How does a binder grip a surface where greasy side chains lie among charges? This site on a bacterial nuclear transport factor 2 family protein mixes the two across helices and loops, so a nanobody must cover hydrocarbon while finding partners for the polar groups it buries.

Target: MASAVDLWHQCVENASLNPEMMTEDVVFHSPYVYTPIKGKINVSRYLEAAGMVFLNSNFRYIEEIIGDKQACLVFEVTINDLYVNGVDYLIWNDQQKLTEIRVFIRPFEALNEIKKFMVKYL

Starting nanobody, our first working design: EVQLVESGGGLVQPGGSLRLSCAASGFTVRNKAEAWYRQAPGKGRELVAGIILGGDTLYADSVKGRFTISRDNAKNTLYLQMNSLRPEDTAVYYCAAWTPSGSPDPNLPGYWGQGTLVTVSS

Predicted starting complex, target first:
């Protein structure tokens, strides 16, 4: 059974989402809005939009802390000359399916700019 | 003005097939998430099938293997092929779409069609 982290890396590397890697009741906490995004189709919409924003960028993971059922994947990328630094916080179940995803981004100016680009794909 | 118009509903015997169509106008569907929902008498609307930006599809467990969602971007049209129909598939089927401007709740589709009735009965 492939690990949730390995599947996540495959999706990011291929810029291709596999909705079956998530549970039906998955929850995504975006760095942009308060309201939790719930369910496989809605979370897929947001993850796919993020993939489009970072497509053809220098996005890379620079540090990874992997626990038993959770991981923090620290990333860096440059978008429109703005430095972006963030964390993909992943939680999965015994079947290696994601149940919760949280994304944190710094600095504020980068966060605000990425939010504007997300609108194009949502 | 955005409009979604369903067609293809009707009366069919158990085991039969129907193909639903949803013609969209007033926006381009090929870059947005779309779904089919259904509402049986006395029940709430439930997701049947969805298709996301990159073309990946999602299905409710109750219809997996029997229903196929697809879209024709050139015709701006969404389809639901329904095979091996059962009496419990009887419902009004709605086409729905997400857009950034369509709903204050990001978890709900912002645009809905008027629905097309599917009745599966001997």
């Amino acid at each position: 059974m492939a690990s949730a982290v390995d599947l996540w890396h495959q999706c990011v590397e291929n810029a291709s989402l596999n909705p079956e890697m998530m549970t039906e009741d998955v929850v995504f906490h975006s760095p942009y809005v308060y309201t939790p995004i719930k369910g496989k189709i809605n979370v897929s919409r947001y993850l796919e939009a993020a993939g489009m924003v970072f497509l053809n960028s220098n996005f890379r993971y620079i540090e990874e802390i992997i626990g038993d059922k959770q991981a923090c994947l620290v990333f860096e990328v440059t978008i429109n000359d703005l430095y972006v630094n963030g964390v993909d916080y992943l939680i999965w179940n015994d079947q290696q399916k994601l149940t919760e995803i949280r994304v944190f981004i710094r600095p504020f100016e980068a966060l605000n700019e990425i939010k504007k680009f997300m609108v194009k794909y949502l | 003005e955005v409009q979604l118009v369903e067609s293809g509903g009707g009366l069919v015997q158990p085991g039969g097939s129907l193909r639903l169509s949803c013609a969209a106008s007033g926006f381009t569907v090929r870059n947005k998430a779309e779904a089919w929902y259904r509402q049986a008498p006395g029940k709430g609307r439930e997701l049947v099938a969805g298709i996301i930006l990159g073309g990946d599809t999602l299905y409710a467990d109750s219809v997996k293997g029997r229903f196929t969602i697809s879209r024709d971007n050139a015709k701006n049209t969404l389809y639901l092929q329904m095979n091996s129909l059962r009496p419990e598939d009887t419902a009004v089927y709605y086409c729905a779409a997400w857009t950034p401007s369509g709903s204050p709740d990001p978890n709900l589709p912002g645009y809905w069609g008027q629905g097309t009735l599917v009745t599966v009965s001997s």

Every structure and binding effect here is a computed estimate, plausible but unmeasured. Numbering runs sequentially along each chain, following no antibody scheme. Edited residues belong to the nanobody, and the partners they touch belong to the target.

## Positions 53 and 100

Q: Leu53 in CDR2 touches Glu48 and Tyr121, and Pro100 in CDR3 touches Val119. True or false: threonine in place of Leu53, with valine in place of Pro100, changes binding very little.

A: False; predicted binding deteriorates sharply, and no reliable pose emerges. Lost hydrophobic contact or a looser loop could be responsible.

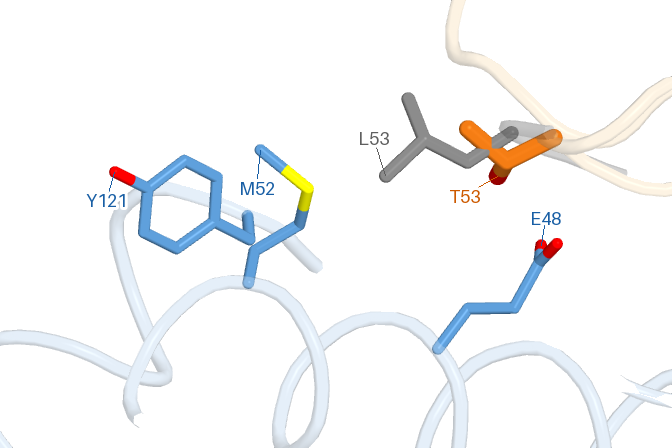
Threonine at 53 with Glu48, Met52 and Tyr121; old side chains are gray, new ones orange and target residues blue. These views use one predicted model apiece and draw its polar contacts as dashes; the text follows the consensus of the predictions, so the two can differ.

## Position 107

Q: Asn107 in CDR3 rests on Ile37 and hydrogen-bonds to Asn42 and the backbone of Pro36 and Lys38. Is a mutant with leucine in place of Asn107 likely to gain or lose affinity?

A: It is predicted to lose a great deal, with no dependable pose. Leucine is similar in size, so the likely cost is the missing side-chain hydrogen bonds.

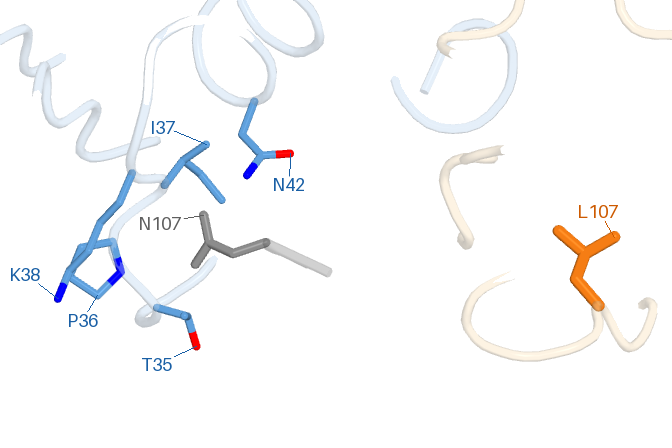
Leucine at 107, overlaid on the earlier pose, with target Pro36, Lys38 and Asn42.

## Positions 55, 56 and 107

Q: In CDR2, Gly55 grazes Glu48 and Asp56 meets Pro19. Is binding better or worse with histidine in place of Gly55, tyrosine in place of Asp56 and aspartate in place of the hydrogen-bonding Asn107?

A: Far worse, by prediction, and the pose is uncertain. Aspartate cannot donate asparagine's hydrogen bonds, though any of these edits may contribute.

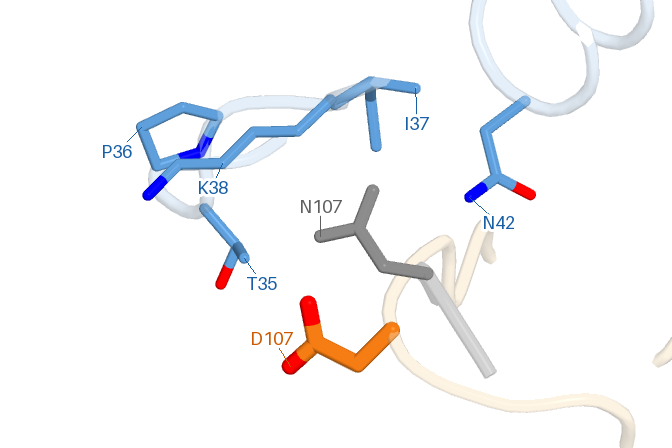
Aspartate at 107, overlaid on the earlier pose, with target Pro36, Lys38 and Asn42.

## Positions 31, 50 and 98

Q: Asn31 in CDR1 brushes Tyr121, Gly50 in CDR2 brushes Ile41, and Trp98 in CDR3 engages Ile41, Asn42 and Arg45. Good or bad for binding: tryptophan in place of Asn31, with leucine in place of both Gly50 and Trp98?

A: Very bad, as modelled. Without a trustworthy pose, this mutant alone cannot apportion the blame.

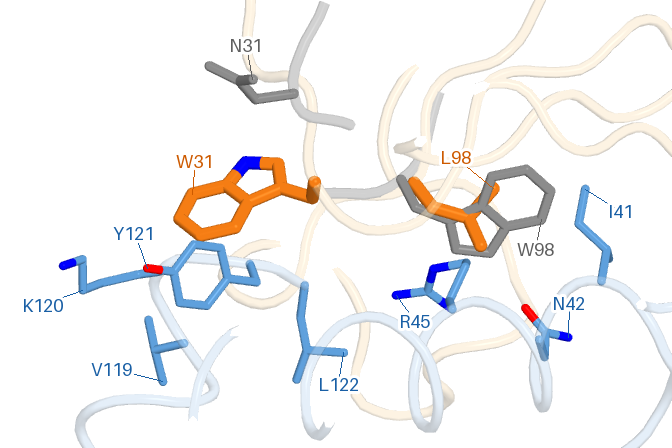
Leucine at 98 and tryptophan at 31, overlaid on the earlier pose, with target Ile41, Arg45 and Tyr121.

## Position 59

Q: Tyr59 in CDR2 scarcely reaches Glu24. Does phenylalanine in place of Tyr59 weaken or strengthen binding?

A: Neither; predicted binding is about steady. The ring stays peripheral, suggesting that its hydroxyl matters little. Nanobody Lys64 gains a salt bridge to Glu24, but the edit is not kept.

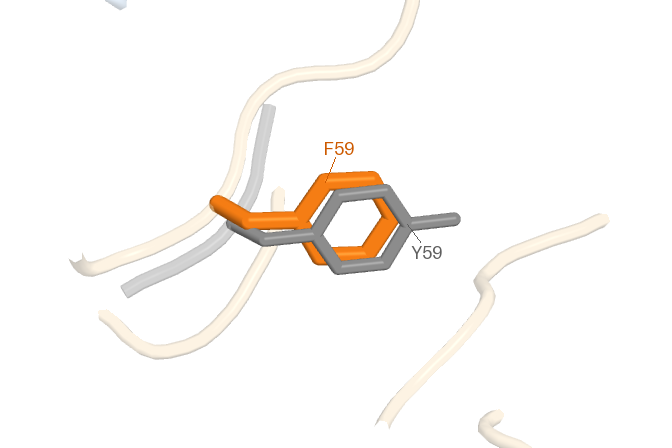
Phenylalanine at 59, with no target residue near enough to draw.

## Positions 56 and 107

Q: Asp56 lies against Pro19, and Asn107 bonds to the target's loop backbone. How do phenylalanine in place of Asp56 and isoleucine in place of Asn107 affect the bound state?

A: The modelled bound state is greatly destabilised, with no convincing pose. Losing the amide at 107 again seems a sufficient explanation, although phenylalanine is not tested alone.

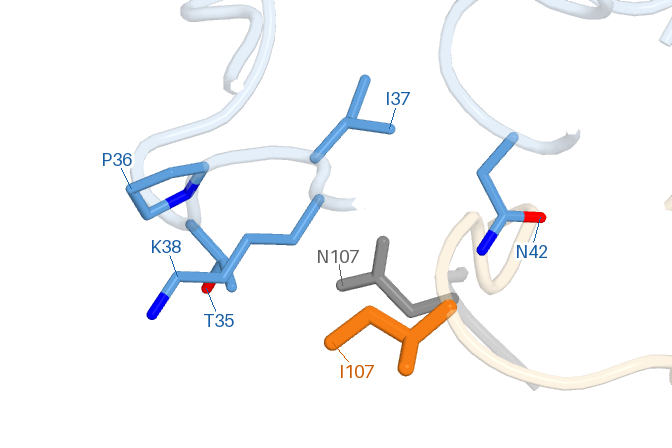
Isoleucine at 107 with target Pro36, Ile37, Lys38 and Asn42.

## Position 98

Q: Trp98 lies across Ile41 and Arg45 and hydrogen-bonds to Asn42. True or false: lysine in place of Trp98 changes binding very little.

A: False; computed binding deteriorates severely, and the nanobody cannot be placed reliably. Lysine probably sacrifices the ring's broad packing while bringing positive charge near Arg45.

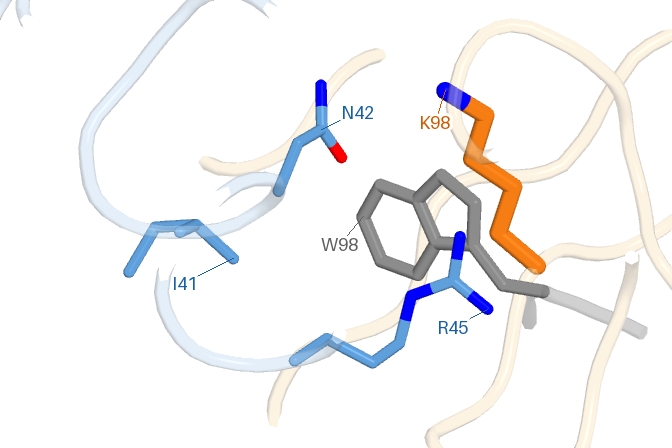
Lysine at 98 with target Ile41, Asn42 and Arg45.

## Positions 54 and 56

Q: Gly54 in CDR2 hydrogen-bonds through its backbone to Glu48, while Asp56 touches Pro19. With serine in place of Gly54 and threonine in place of Asp56, is affinity likely to rise or fall?

A: It is predicted to rise, and both edits enter the working design. Serine adds a side-chain hydrogen bond to Glu48, and threonine keeps the Pro19 contact. The new bond may help, as may removing negative charge near Glu48.

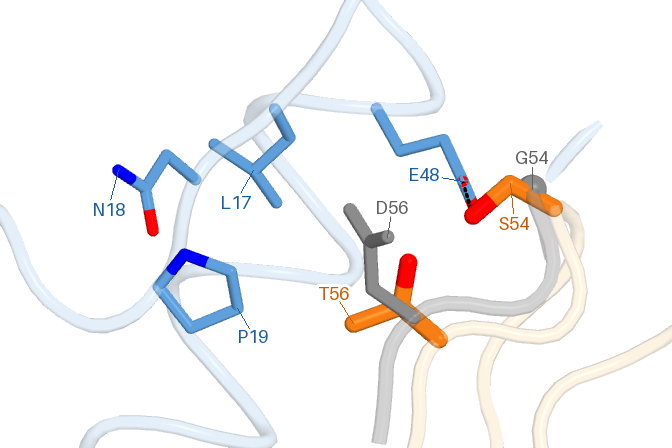
Serine at 54 and threonine at 56 with target Pro19 and Glu48.

## Position 50

Q: Gly50 only skims Ile41. Does leucine in place of Gly50, now alone, leave binding better or worse?

A: Much worse, the prediction says, with no credible pose. There is probably too little room here for leucine.

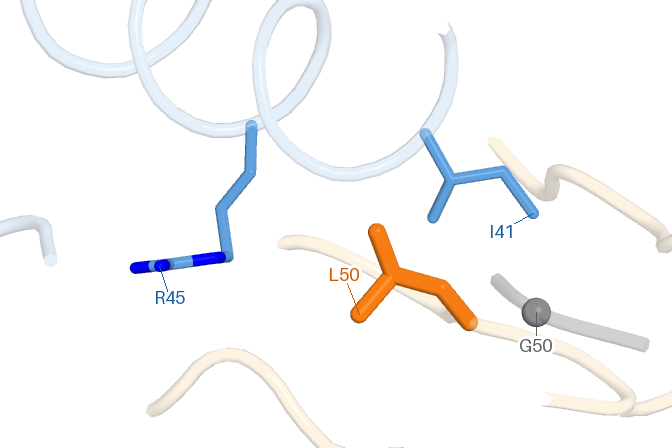
Leucine at 50 with target Ile41 and Arg45.

## Position 53

Q: Leu53 now leans on Tyr121, its backbone bonded to Glu48. Good or bad for binding: methionine in place of Leu53?

A: Good, as computed, and methionine joins the working design. It keeps those contacts and adds packing against Glu48 and Met52. Its longer, flexible chain presumably follows the helix surface better than branched leucine.

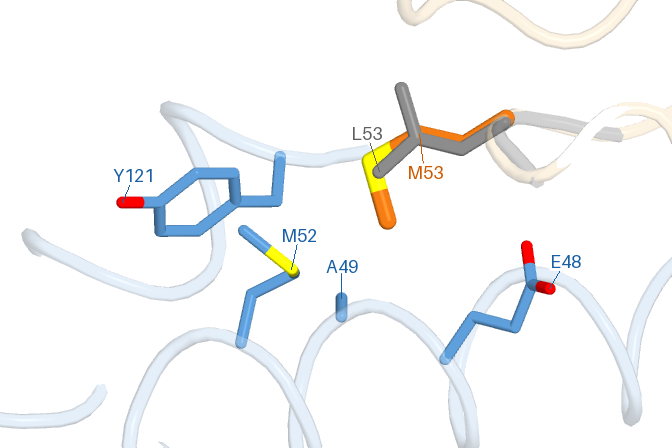
Methionine at 53 with target Glu48, Met52 and Tyr121.

## Position 107 again

Q: Asn107 still bonds to the backbone of Pro36 and Lys38. Does phenylalanine in place of Asn107 weaken or strengthen binding?

A: It weakens predicted binding. The ring contacts Ile37, Asn42, Tyr46 and Leu122, but those loop hydrogen bonds vanish, and nanobody Pro100 and Pro106 lose contacts. Added packing apparently cannot repay the loss.

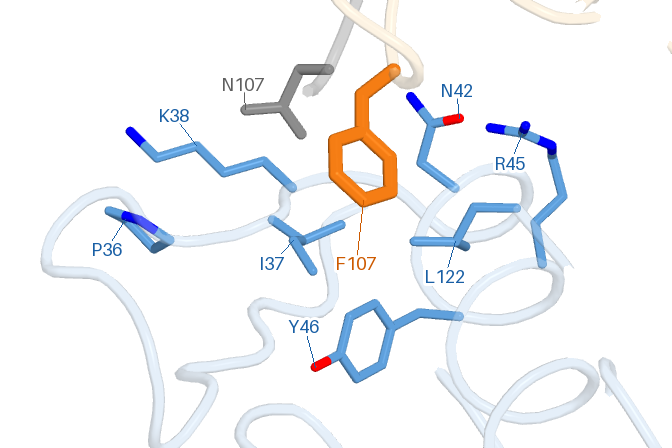
Phenylalanine at 107 with target Ile37, Asn42, Tyr46 and Leu122.

## Positions 34 and 53

Q: Glu34 in CDR1 grazes Ile41, and Met53 covers Glu48, Met52 and Tyr121. What happens to the bound state with leucine in place of Glu34 and histidine in place of Met53?

A: It is destabilised in the model. Leucine makes no lasting contact, and histidine keeps the backbone bond but packs only against Tyr121. Reduced helix coverage may explain this, though the edits are not separated.

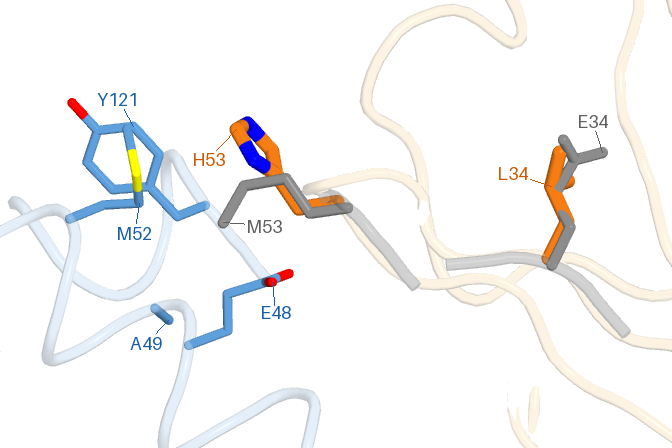
Histidine at 53 and leucine at 34 with target Glu48, Met52 and Tyr121.

## Positions 34, 50 and 51

Q: Glu34 and Gly50 brush Ile41, while Ile51 in CDR2 has no consistent partner. True or false: lysine in place of Glu34, arginine in place of Gly50 and asparagine in place of Ile51 change binding very little.

A: False; expected binding falls steeply, leaving the pose unresolved. Crowding at 50 is plausible, as is repulsion from target Arg45.

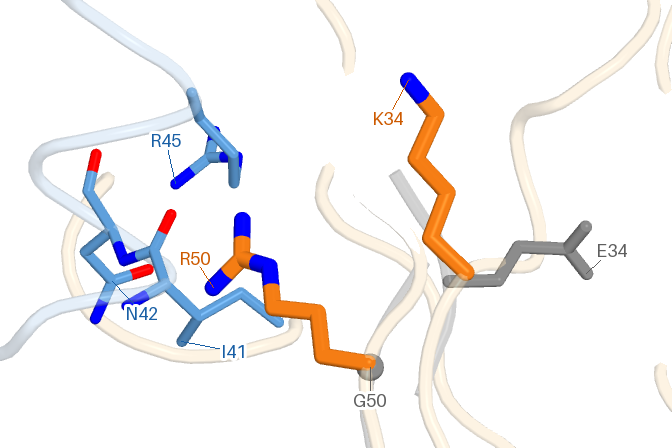
Arginine at 50 and lysine at 34, overlaid on the earlier pose, with target Ile41, Asn42 and Arg45.

## Position 50 again

Q: Gly50 makes only glancing contact with Ile41. Is a mutant with aspartate in place of Gly50 likely to gain or lose affinity?

A: It is predicted to lose heavily. Aspartate touches Ile41 and forms a salt bridge with Arg45, yet nanobody Trp98 loses Ile41, Met53 loses Met52, and Leu58 loses Lys40. Even a complementary charge here seems to disturb the surrounding fit.

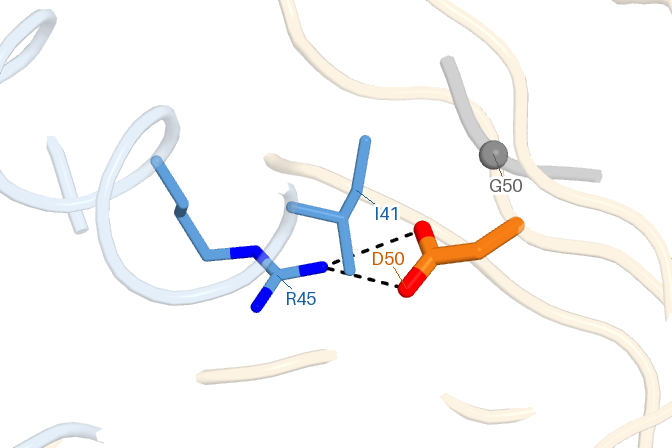
Aspartate at 50 with target Ile41 and Arg45.

## Positions 34, 52 and 54

Q: Glu34 skims Ile41, Ile52 in CDR2 touches Ser44 and Glu48, and Ser54 bonds to Glu48. Is binding better or worse with methionine in place of Glu34, valine in place of Ile52 and tyrosine in place of Ser54?

A: Better, by prediction, and all three are kept. Tyrosine retains the backbone bond, covers Glu48, Met52 and Tyr121, and hydrogen-bonds to the backbone of Tyr121. Valine adds contact with Arg45, nanobody Met53 shifts toward Arg45 and Leu122, and Met34 remains marginal. The ring offers a plausible explanation, but no mutant isolates it.

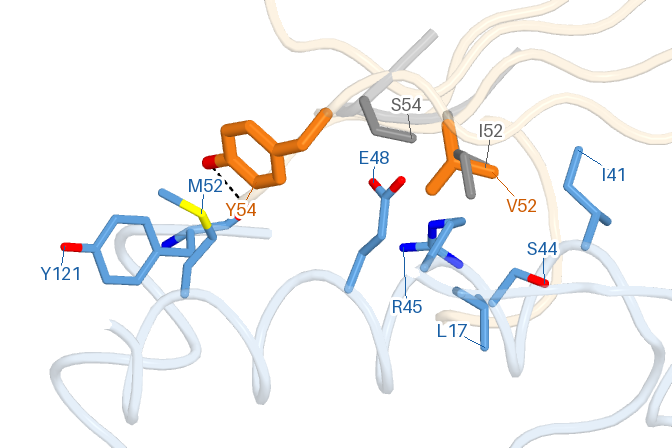
Valine at 52 and tyrosine at 54 with target Arg45, Glu48, Met52 and Tyr121.

## What this target wants

The best design carries Met34, Val52, Met53, Tyr54 and Thr56. Its interface is confidently modelled, and its predicted binding is far better than that of the starting nanobody.

Final sequence: EVQLVESGGGLVQPGGSLRLSCAASGFTVRNKAMAWYRQAPGKGRELVAGIVMYGTTLYADSVKGRFTISRDNAKNTLYLQMNSLRPEDTAVYYCAAWTPSGSPDPNLPGYWGQGTLVTVSS

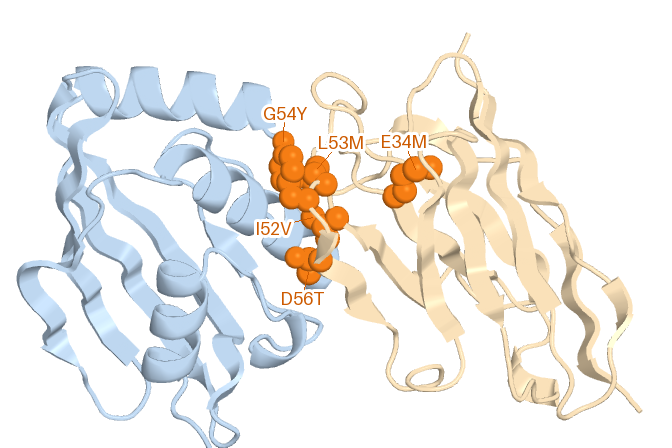
The final complex, target pale blue and nanobody pale orange, with changed side chains as orange spheres.

In CDR3, the predictions favor Trp98, a broad ring over target Ile41 and Arg45, and Asn107, an amide that pairs with the target's loop backbone. In CDR2, they favor backbone hydrogen bonds to target Glu48, surrounded by a compact hydrophobic residue at 52, flexible methionine at 53, tyrosine at 54 and small, neutral threonine at 56. Of those CDR2 choices, only methionine is tested alone.

They also favor keeping glycine at 50. Avoid bulk or charge there, lysine at 98, and trading the hydrogen bonds at 107 for hydrophobic contact.